Antibody variants against a Streptomyces peptidase

The starting design was an antibody Fv, a pair of heavy and light variable domains, seated on a loop-rich surface of a peptidase from Streptomyces.

Target sequence: MKRYPLAPGHGVNLRSGPGTGYSPVKVLPEGVRVPINCEKPGQTITGPYGTTALWDNIADGRYVSDACVNTGSDGYVAVRCS

Starting design: VH: QVQLVQSGAEVKKPGSSVKVSCKASGYTYDHRPFSWVRQAPGQGLEYLGYIIMINGETNYNEKFKGRVTITADKSTSTAYMELSSLRSEDTAVYYCARESYDSSTKTPILVWGQGTMVTVSS VL: DVVMTQSPLSLPVTLGQPASISCRSSQSLVNSYGLTLLNWFQQRPGQSPRRLIYKGSNRASGVPDRFSGSGSGTDFTLKISRVEAEDVGVYYCMQDLQYPLTFGQGTKLEIK

This is the structural model for those sequences.
Amino acid sequence: MKRYPLAPGHGVNLRSGPGTGYSPVKVLPEGVRVPINCEKPGQTITGPYGTTALWDNIADGRYVSDACVNTGSDGYVAVRCS
Amino acid sequence: QVQLVQSGAEVKKPGSSVKVSCKASGYTYDHRPFSWVRQAPGQGLEYLGYIIMINGETNYNEKFKGRVTITADKSTSTAYMELSSLRSEDTAVYYCARESYDSSTKTPILVWGQGTMVTVSS
Amino acid sequence: DVVMTQSPLSLPVTLGQPASISCRSSQSLVNSYGLTLLNWFQQRPGQSPRRLIYKGSNRASGVPDRFSGSGSGTDFTLKISRVEAEDVGVYYCMQDLQYPLTFGQGTKLEIK
Repeated sequence: MKRYPLAPGHGVNLRSGPGTGYSPVKVLPEGVRVPINCEKPGQTITGPYGTTALWDNIADGRYVSDACVNTGSDGYVAVRCS
Repeated sequence: QVQLVQSGAEVKKPGSSVKVSCKASGYTYDHRPFSWVRQAPGQGLEYLGYIIMINGETNYNEKFKGRVTITADKSTSTAYMELSSLRSEDTAVYYCARESYDSSTKTPILVWGQGTMVTVSS
Repeated sequence: DVVMTQSPLSLPVTLGQPASISCRSSQSLVNSYGLTLLNWFQQRPGQSPRRLIYKGSNRASGVPDRFSGSGSGTDFTLKISRVEAEDVGVYYCMQDLQYPLTFGQGTKLEIK
């Protein structure tokens, strides 16, 4: 199971969907490593790893912008969410 | 590596429209901005907007509201910028630009097209 | 819109000497993650712009270490420790904190 670290600096908000308009679920500490189950487009976010519309599903009903996840990849690292 | 190749120079009359293309070759990241910037002769850089290819989301500089339209064709990895109701002050080199990530150096890179000269004259 | 103001607008420099370019923003460029969203670009004559510095102080891939970026909040500096003939061109700061992205006016660096 592959896990990826969250960006340093501040805690990272988990959302119930792929955007800041979705309910916040939890704040994870910086540097926490998360799995990525699938990835889907949502609100464009500018973060430590660039500007992107990509959001990562890390658990059921829990999303984080890919701009905040250090995947080490320029592209997708998981299947597209359905 | 991504290469951005733009369409050729254009000469236009005031009041007409221009559509500039930008074809990305190499690996493409359809979830990152495909941006447009212009530069009038002897002047600085001015941001026009972007498109996200995966979902078609656009963001435009309010200065150009109603005159600029950015579109994309995912099947050809090509973005388009159309500027309508052209004026002489729209004479500029138009650039496309795209953020990417250099996996070998683990650093962000910004790739630019070669530029397209658009001249608006009567 | 975030206003970016550069000085000087013209910078004649003797070959081999240091150069320094200032950029000031109308508001802080620090985002909610603590990142400073300030970039420096070089545009050589007849060429497309090239990013030199991102996130305030990080050199982009392939940029010589004689280029350095520094500053905080609203005040930023690009330094060239020893100017070479190939450094002739126009230098721009740019903020990517909020859209629209905005550039400074440019600083034309020339060898005198």

All structures and binding outcomes described here were computed rather than measured. Residues are numbered sequentially along each chain, and those of the binder are labelled heavy or light.

In CDR-H1, heavy Tyr29 lay against target Asp74 and Gly75, heavy Asp30 hydrogen-bonded to target Tyr76, and heavy His31, Arg32 and Pro33 ran along the target segment from Tyr49 to Leu54. CDR-H2 reached target Pro41, Thr44 and Arg80, and CDR-H3 touched target Asp74. The light chain met target His10 and Pro48. This design served as the first lead.

With heavy His31 changed to Ile, the binder matched the current lead in predicted binding. Isoleucine gave up the side-chain hydrogen bond to target Thr52 but kept the main-chain bonds to Thr52 and Ala53. It still rested on target Leu54 and Tyr76 and added packing against Pro41 and Ala53, which may have offset the loss. Histidine was retained.

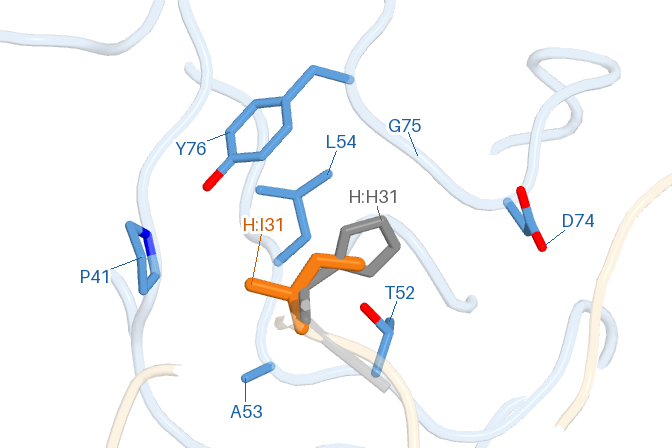
Heavy His31 (gray) to Ile (orange), with target residues including Pro41, Thr52, Ala53, Leu54 and Tyr76 in blue. These views use one predicted model apiece and draw its polar contacts as dashes; some don't hold up in repeat predictions, and the text doesn't count them.

For heavy Arg32 to Ala, predicted affinity fell far below that of the current lead. Arginine had donated a hydrogen bond to the backbone of target Tyr49, which a methyl group cannot do. The variant could not be placed reliably on the target, so that explanation remained an inference. Arginine stayed.

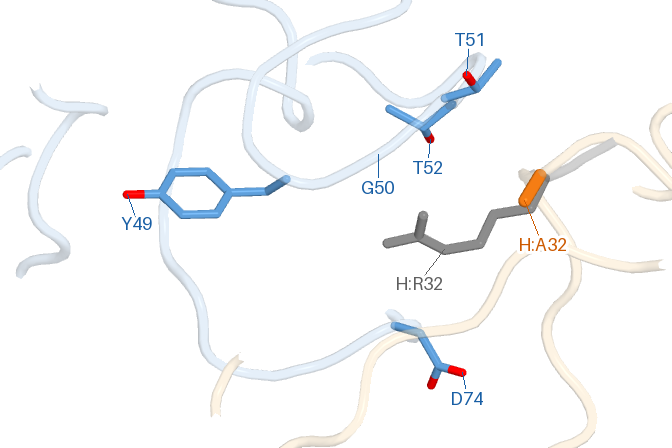
Heavy Arg32 to Ala, near target Tyr49, Thr51, Thr52 and Asp74.

Light Tyr33 to Thr together with light Leu37 to Tyr, both in CDR-L1, left modelled binding about as it was. Threonine replaced ring packing on target His10 and Pro48 with a main-chain hydrogen bond to His10. The new tyrosine lay against target Thr46 and bonded to its backbone, where leucine had made no lasting contact, and heavy Glu99 engaged target Gly50 and Thr51. Gains may have balanced losses, and neither mutation was kept.

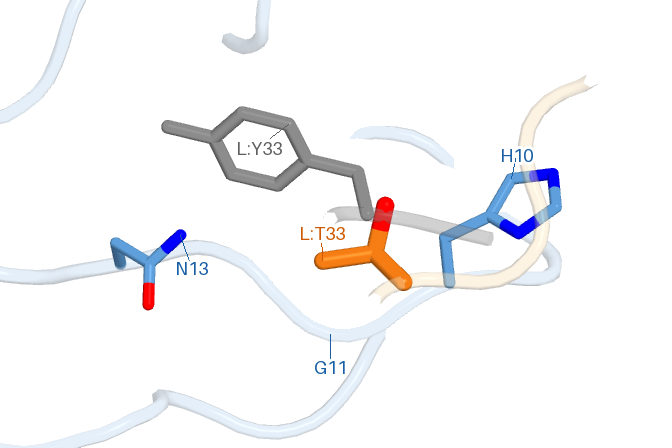
Light Tyr33 to Thr, with the old binder overlaid on the new pose beside target His10, Gly11 and Asn13.

The result of heavy Tyr101 to Glu, in CDR-H3, was much poorer predicted binding. The tyrosine had rested against target Asp74, so glutamate plausibly both removed a packing surface and brought like charges together. No dependable model of the complex emerged to confirm this, and the mutation was dropped.

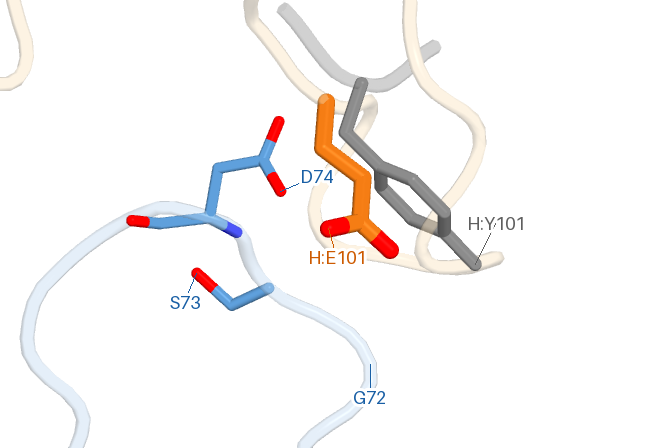
Heavy Tyr101 to Glu, near target Gly72, Ser73 and Asp74.

With heavy Ile54 to Asp, in CDR-H2, the binder was expected to bind less tightly. Isoleucine had leaned on target Pro41 and Arg80. Aspartate still touched Pro41, formed a salt bridge with Arg80 and hydrogen-bonded to target Tyr76, but heavy Asp30 lost its own bond to that tyrosine. The new polar contacts perhaps failed to repay the cost of stripping water from a carboxylate. Isoleucine remained.

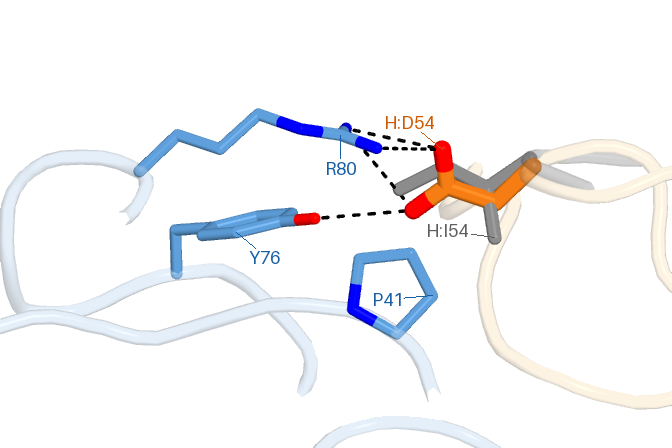
Heavy Ile54 to Asp, among target Pro41, Tyr76 and Arg80.

Heavy Pro33 to Lys made no appreciable difference to computed binding. Either side chain sat against target Thr51. Hydrogen bonds appeared elsewhere, to target Thr46, Thr51 and Asp74, while light Tyr33 lost touch with target Pro48. The lysine was not carried forward.

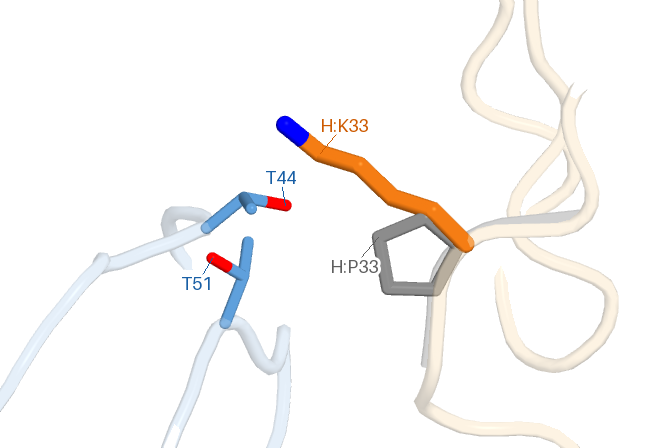
Heavy Pro33 to Lys, beside target Thr44 and Thr51.

With heavy Ile54 to Glu and heavy Pro108 to Tyr in place, the binder was predicted to underperform the current lead by a wide margin. No reliable pose was obtained. The first mutation again put an acid where isoleucine had met target Pro41 and Arg80. The second removed a proline that had no persistent target contact but may have shaped CDR-H3. Their effects could not be separated, and both were discarded.

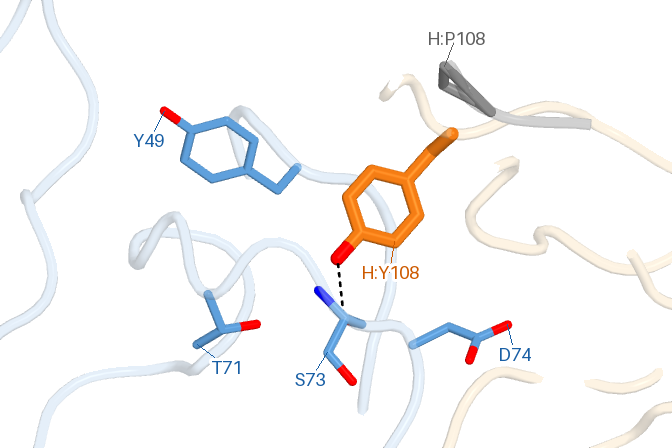
Heavy Pro108 to Tyr, with target Tyr49, Thr71, Ser73 and Asp74.

For heavy Asn55 to Ile, in CDR-H2, predicted affinity improved over the current lead. Asparagine had only grazed target Gly42 and Ala53, whereas isoleucine settled against Ala53, whose methyl group probably suited a nonpolar partner. Heavy Tyr101 also gained packing on target Gly72 and a main-chain hydrogen bond to target Asp74. This design became the current lead.

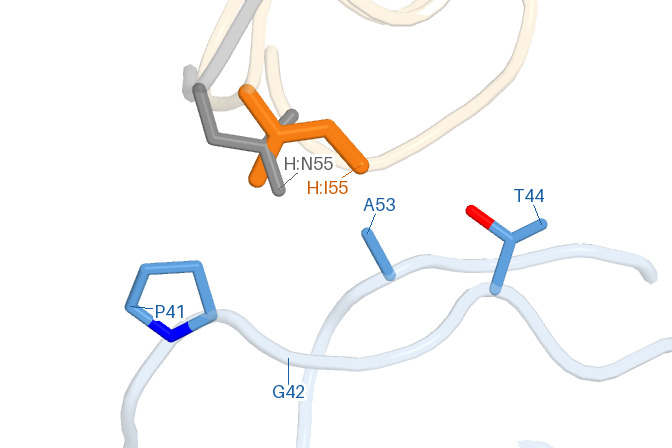
Heavy Asn55 to Ile, near target Pro41, Gly42, Thr44 and Ala53.

Heavy Ser103 to Tyr, in CDR-H3, strengthened modelled binding. Serine had made no stable contact, but the ring spread across target Tyr49, Asn70, Gly72, Ser73 and Asp74. Packing shifted elsewhere too: heavy Ile54 reached target Tyr76, heavy Tyr101 moved from target Gly72 to Tyr49, and heavy Ile52 and Ile55 left target Thr44 and Ala53, respectively. The gain therefore need not have come from the ring alone. The mutation was carried forward.

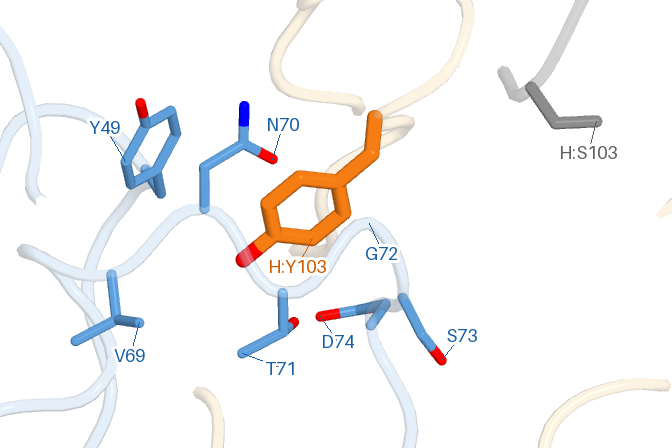
Heavy Ser103 to Tyr, with the old binder overlaid on the new pose near target Tyr49 and Val69 through Asp74.

The outcome of heavy His31 to Phe was poorer predicted binding. Phenylalanine preserved the main-chain bond to target Ala53 and the packing on Leu54 and Tyr76. However, it lost all hydrogen bonding to target Thr52, along with a bond that histidine now made to the backbone of target Asp74, and heavy Ile54 slipped off target Tyr76. A purely hydrocarbon ring apparently did not compensate, and histidine stayed.

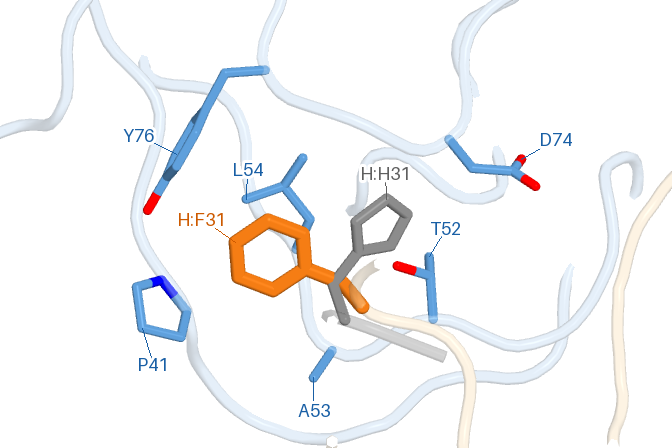
Heavy His31 to Phe, among target Thr52, Ala53, Leu54, Asp74 and Tyr76.

With heavy His31 to Trp and heavy Tyr50 to Arg, the binder was expected to bind far less tightly. Tryptophan lay on target Ala53, Leu54 and Tyr76 but forfeited the same hydrogen bonds as phenylalanine, and heavy Asp30 no longer bonded to target Tyr76. In CDR-H2, arginine merely brushed target Thr44, as tyrosine had. The contact changes pointed toward the bulky indole, though the added charge could also have mattered. Neither mutation was kept.

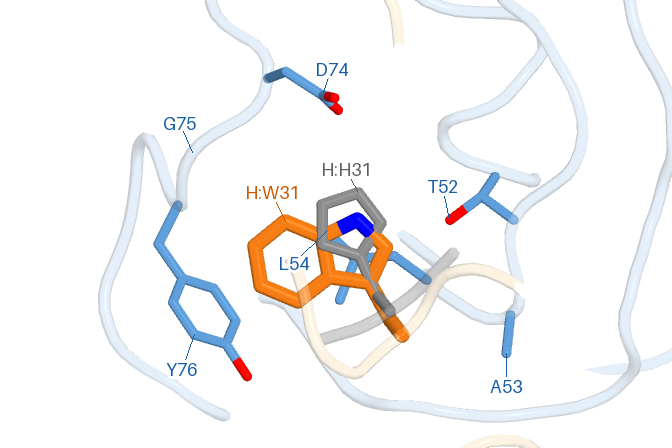
Heavy His31 to Trp, among target Thr52, Ala53, Leu54, Asp74 and Tyr76.

Heavy Tyr103 to Gly gave a design predicted to bind much like the current lead. The ring's contacts vanished and light Leu35 left target Gly47, but heavy Ile52 and Ile55 returned to target Thr44 and Ala53. Restored packing or glycine's backbone freedom may have compensated, although the contacts did not explain why glycine matched tyrosine when serine had not. Tyrosine was retained.

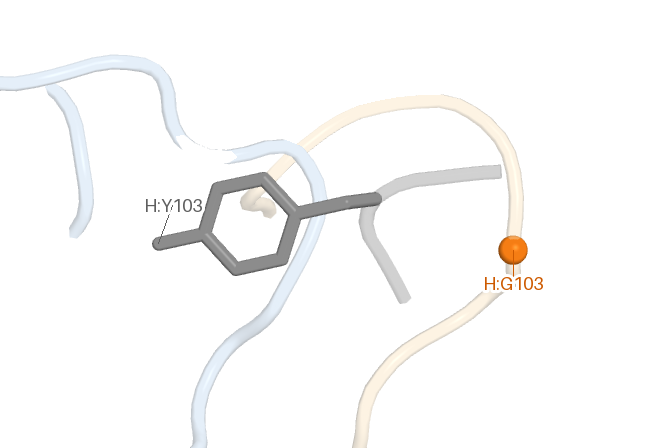
Heavy Tyr103 to Gly, with the old binder overlaid on the new pose and no target residue near enough to draw.

With light Asp96 to Ser in CDR-L3, the binder outperformed the current lead in predicted binding. Aspartate had no consistent target contact, and serine only skimmed target Thr46, while light Ser32 gained a main-chain hydrogen bond to target His10. Any benefit was probably indirect, perhaps from removing a charge near the interface. This design became the current lead.

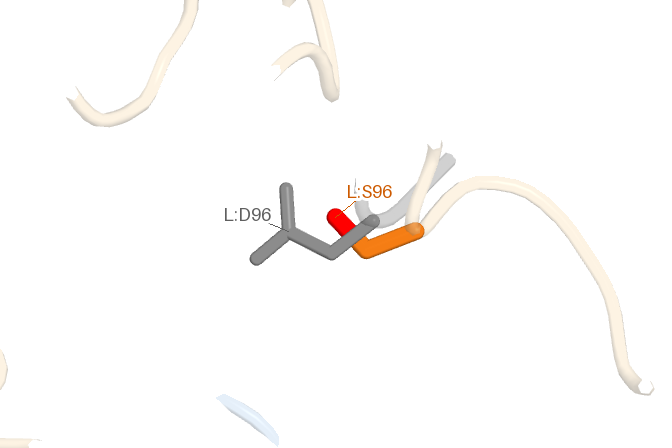
Light Asp96 to Ser, with no target residue near enough to draw.

For heavy Tyr103 to His, predicted affinity diminished. Histidine kept packing on target Tyr49, Gly72 and Ser73 and hydrogen-bonded to Asn70 and the Ser73 backbone, but no longer touched Asp74. Heavy Glu57 gained a bond to target Thr44, while light Ser32 lost its bond to target His10. Since glycine had been tolerated, the cost of burying a polar ring seemed a likelier cause than lost packing. Tyrosine stayed.

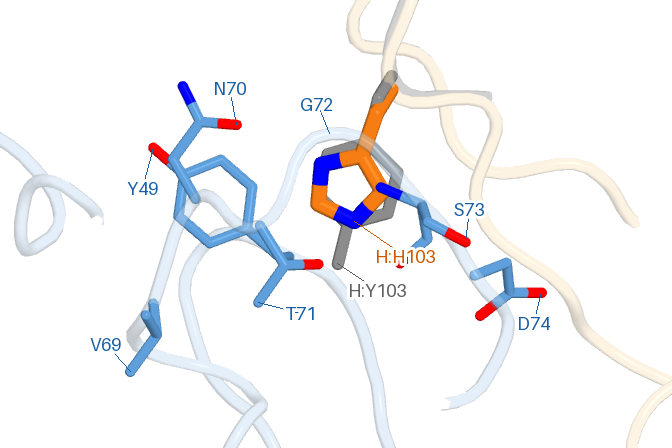
Heavy Tyr103 to His, near target Tyr49, Asn70, Gly72, Ser73 and Asp74.

Heavy His31 to Met weakened computed binding. Methionine packed against target Pro41, Ala53, Leu54 and Tyr76 but lost the hydrogen bonds to Thr52 and Asp74. Heavy Tyr29 left target Asp74, and heavy Asp30 traded its bond to target Tyr76 for a close approach to that like-charged aspartate. Isoleucine, in an earlier lead, had packed similarly yet kept the main-chain bond to target Thr52, suggesting that the seating of the loop mattered. Methionine was rejected.

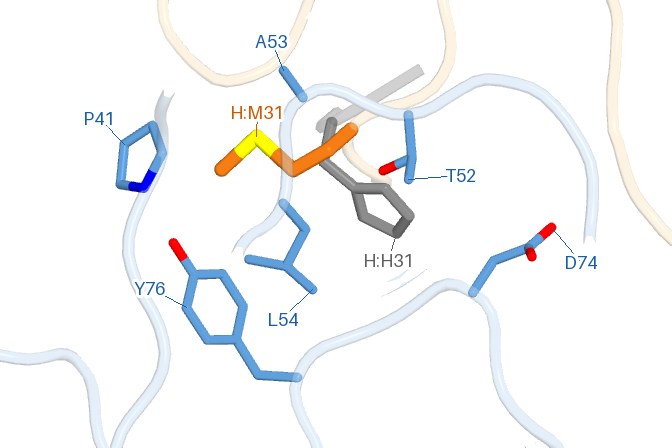
Heavy His31 to Met, among target Pro41, Thr52, Ala53, Leu54, Asp74 and Tyr76.

The net effect of heavy Lys106 to Met with light Gly34 to Tyr was improved predicted binding. In CDR-H3, methionine rested on target Tyr49, where lysine had found no regular partner. In CDR-L1, tyrosine lay against target His10, which glycine had scarcely reached, although light Ser32 lost its bond there. Both new side chains suit packing against aromatic rings, but neither could be credited separately. Both were kept.

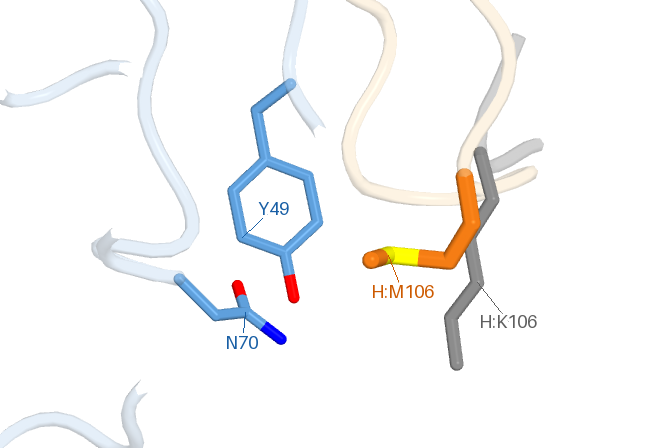
Heavy Lys106 to Met, beside target Tyr49 and Asn70.

This last design was the best overall, with predicted binding far better than at the start. It carried heavy Asn55 to Ile, Ser103 to Tyr and Lys106 to Met, and light Gly34 to Tyr and Asp96 to Ser.

Final design: VH: QVQLVQSGAEVKKPGSSVKVSCKASGYTYDHRPFSWVRQAPGQGLEYLGYIIMIIGETNYNEKFKGRVTITADKSTSTAYMELSSLRSEDTAVYYCARESYDYSTMTPILVWGQGTMVTVSS VL: DVVMTQSPLSLPVTLGQPASISCRSSQSLVNSYYLTLLNWFQQRPGQSPRRLIYKGSNRASGVPDRFSGSGSGTDFTLKISRVEAEDVGVYYCMQSLQYPLTFGQGTKLEIK

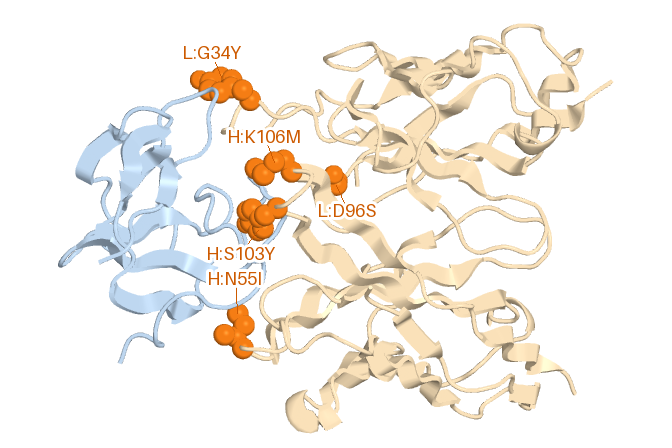
The final complex, with the target pale blue, the binder pale orange and side chains that differ from the start as orange spheres.

The predictions favored a binder anchored through CDR-H1. Heavy His31 combined hydrogen bonds to target Thr52, Ala53 and Asp74 with packing on Leu54 and Tyr76, and of the replacements tried only isoleucine matched it. Heavy position 32 favored arginine, which in the final model bonded to the target backbone at Tyr49 and Thr51 and formed a salt bridge with Asp74. Around this anchor, the models preferred nonpolar or aromatic side chains: isoleucines at heavy 54 and 55 by target Pro41, and tyrosines at heavy 101 and 103 by target Tyr49 and Asp74, though glycine also served at 103. Heavy Met106 and light Tyr34 were favored as a pair, and serine was preferred to aspartate at light 96. The predictions argued against acids at heavy 54 and 101, alanine at heavy 32, histidine at heavy 103, and phenylalanine, methionine or probably tryptophan at heavy 31.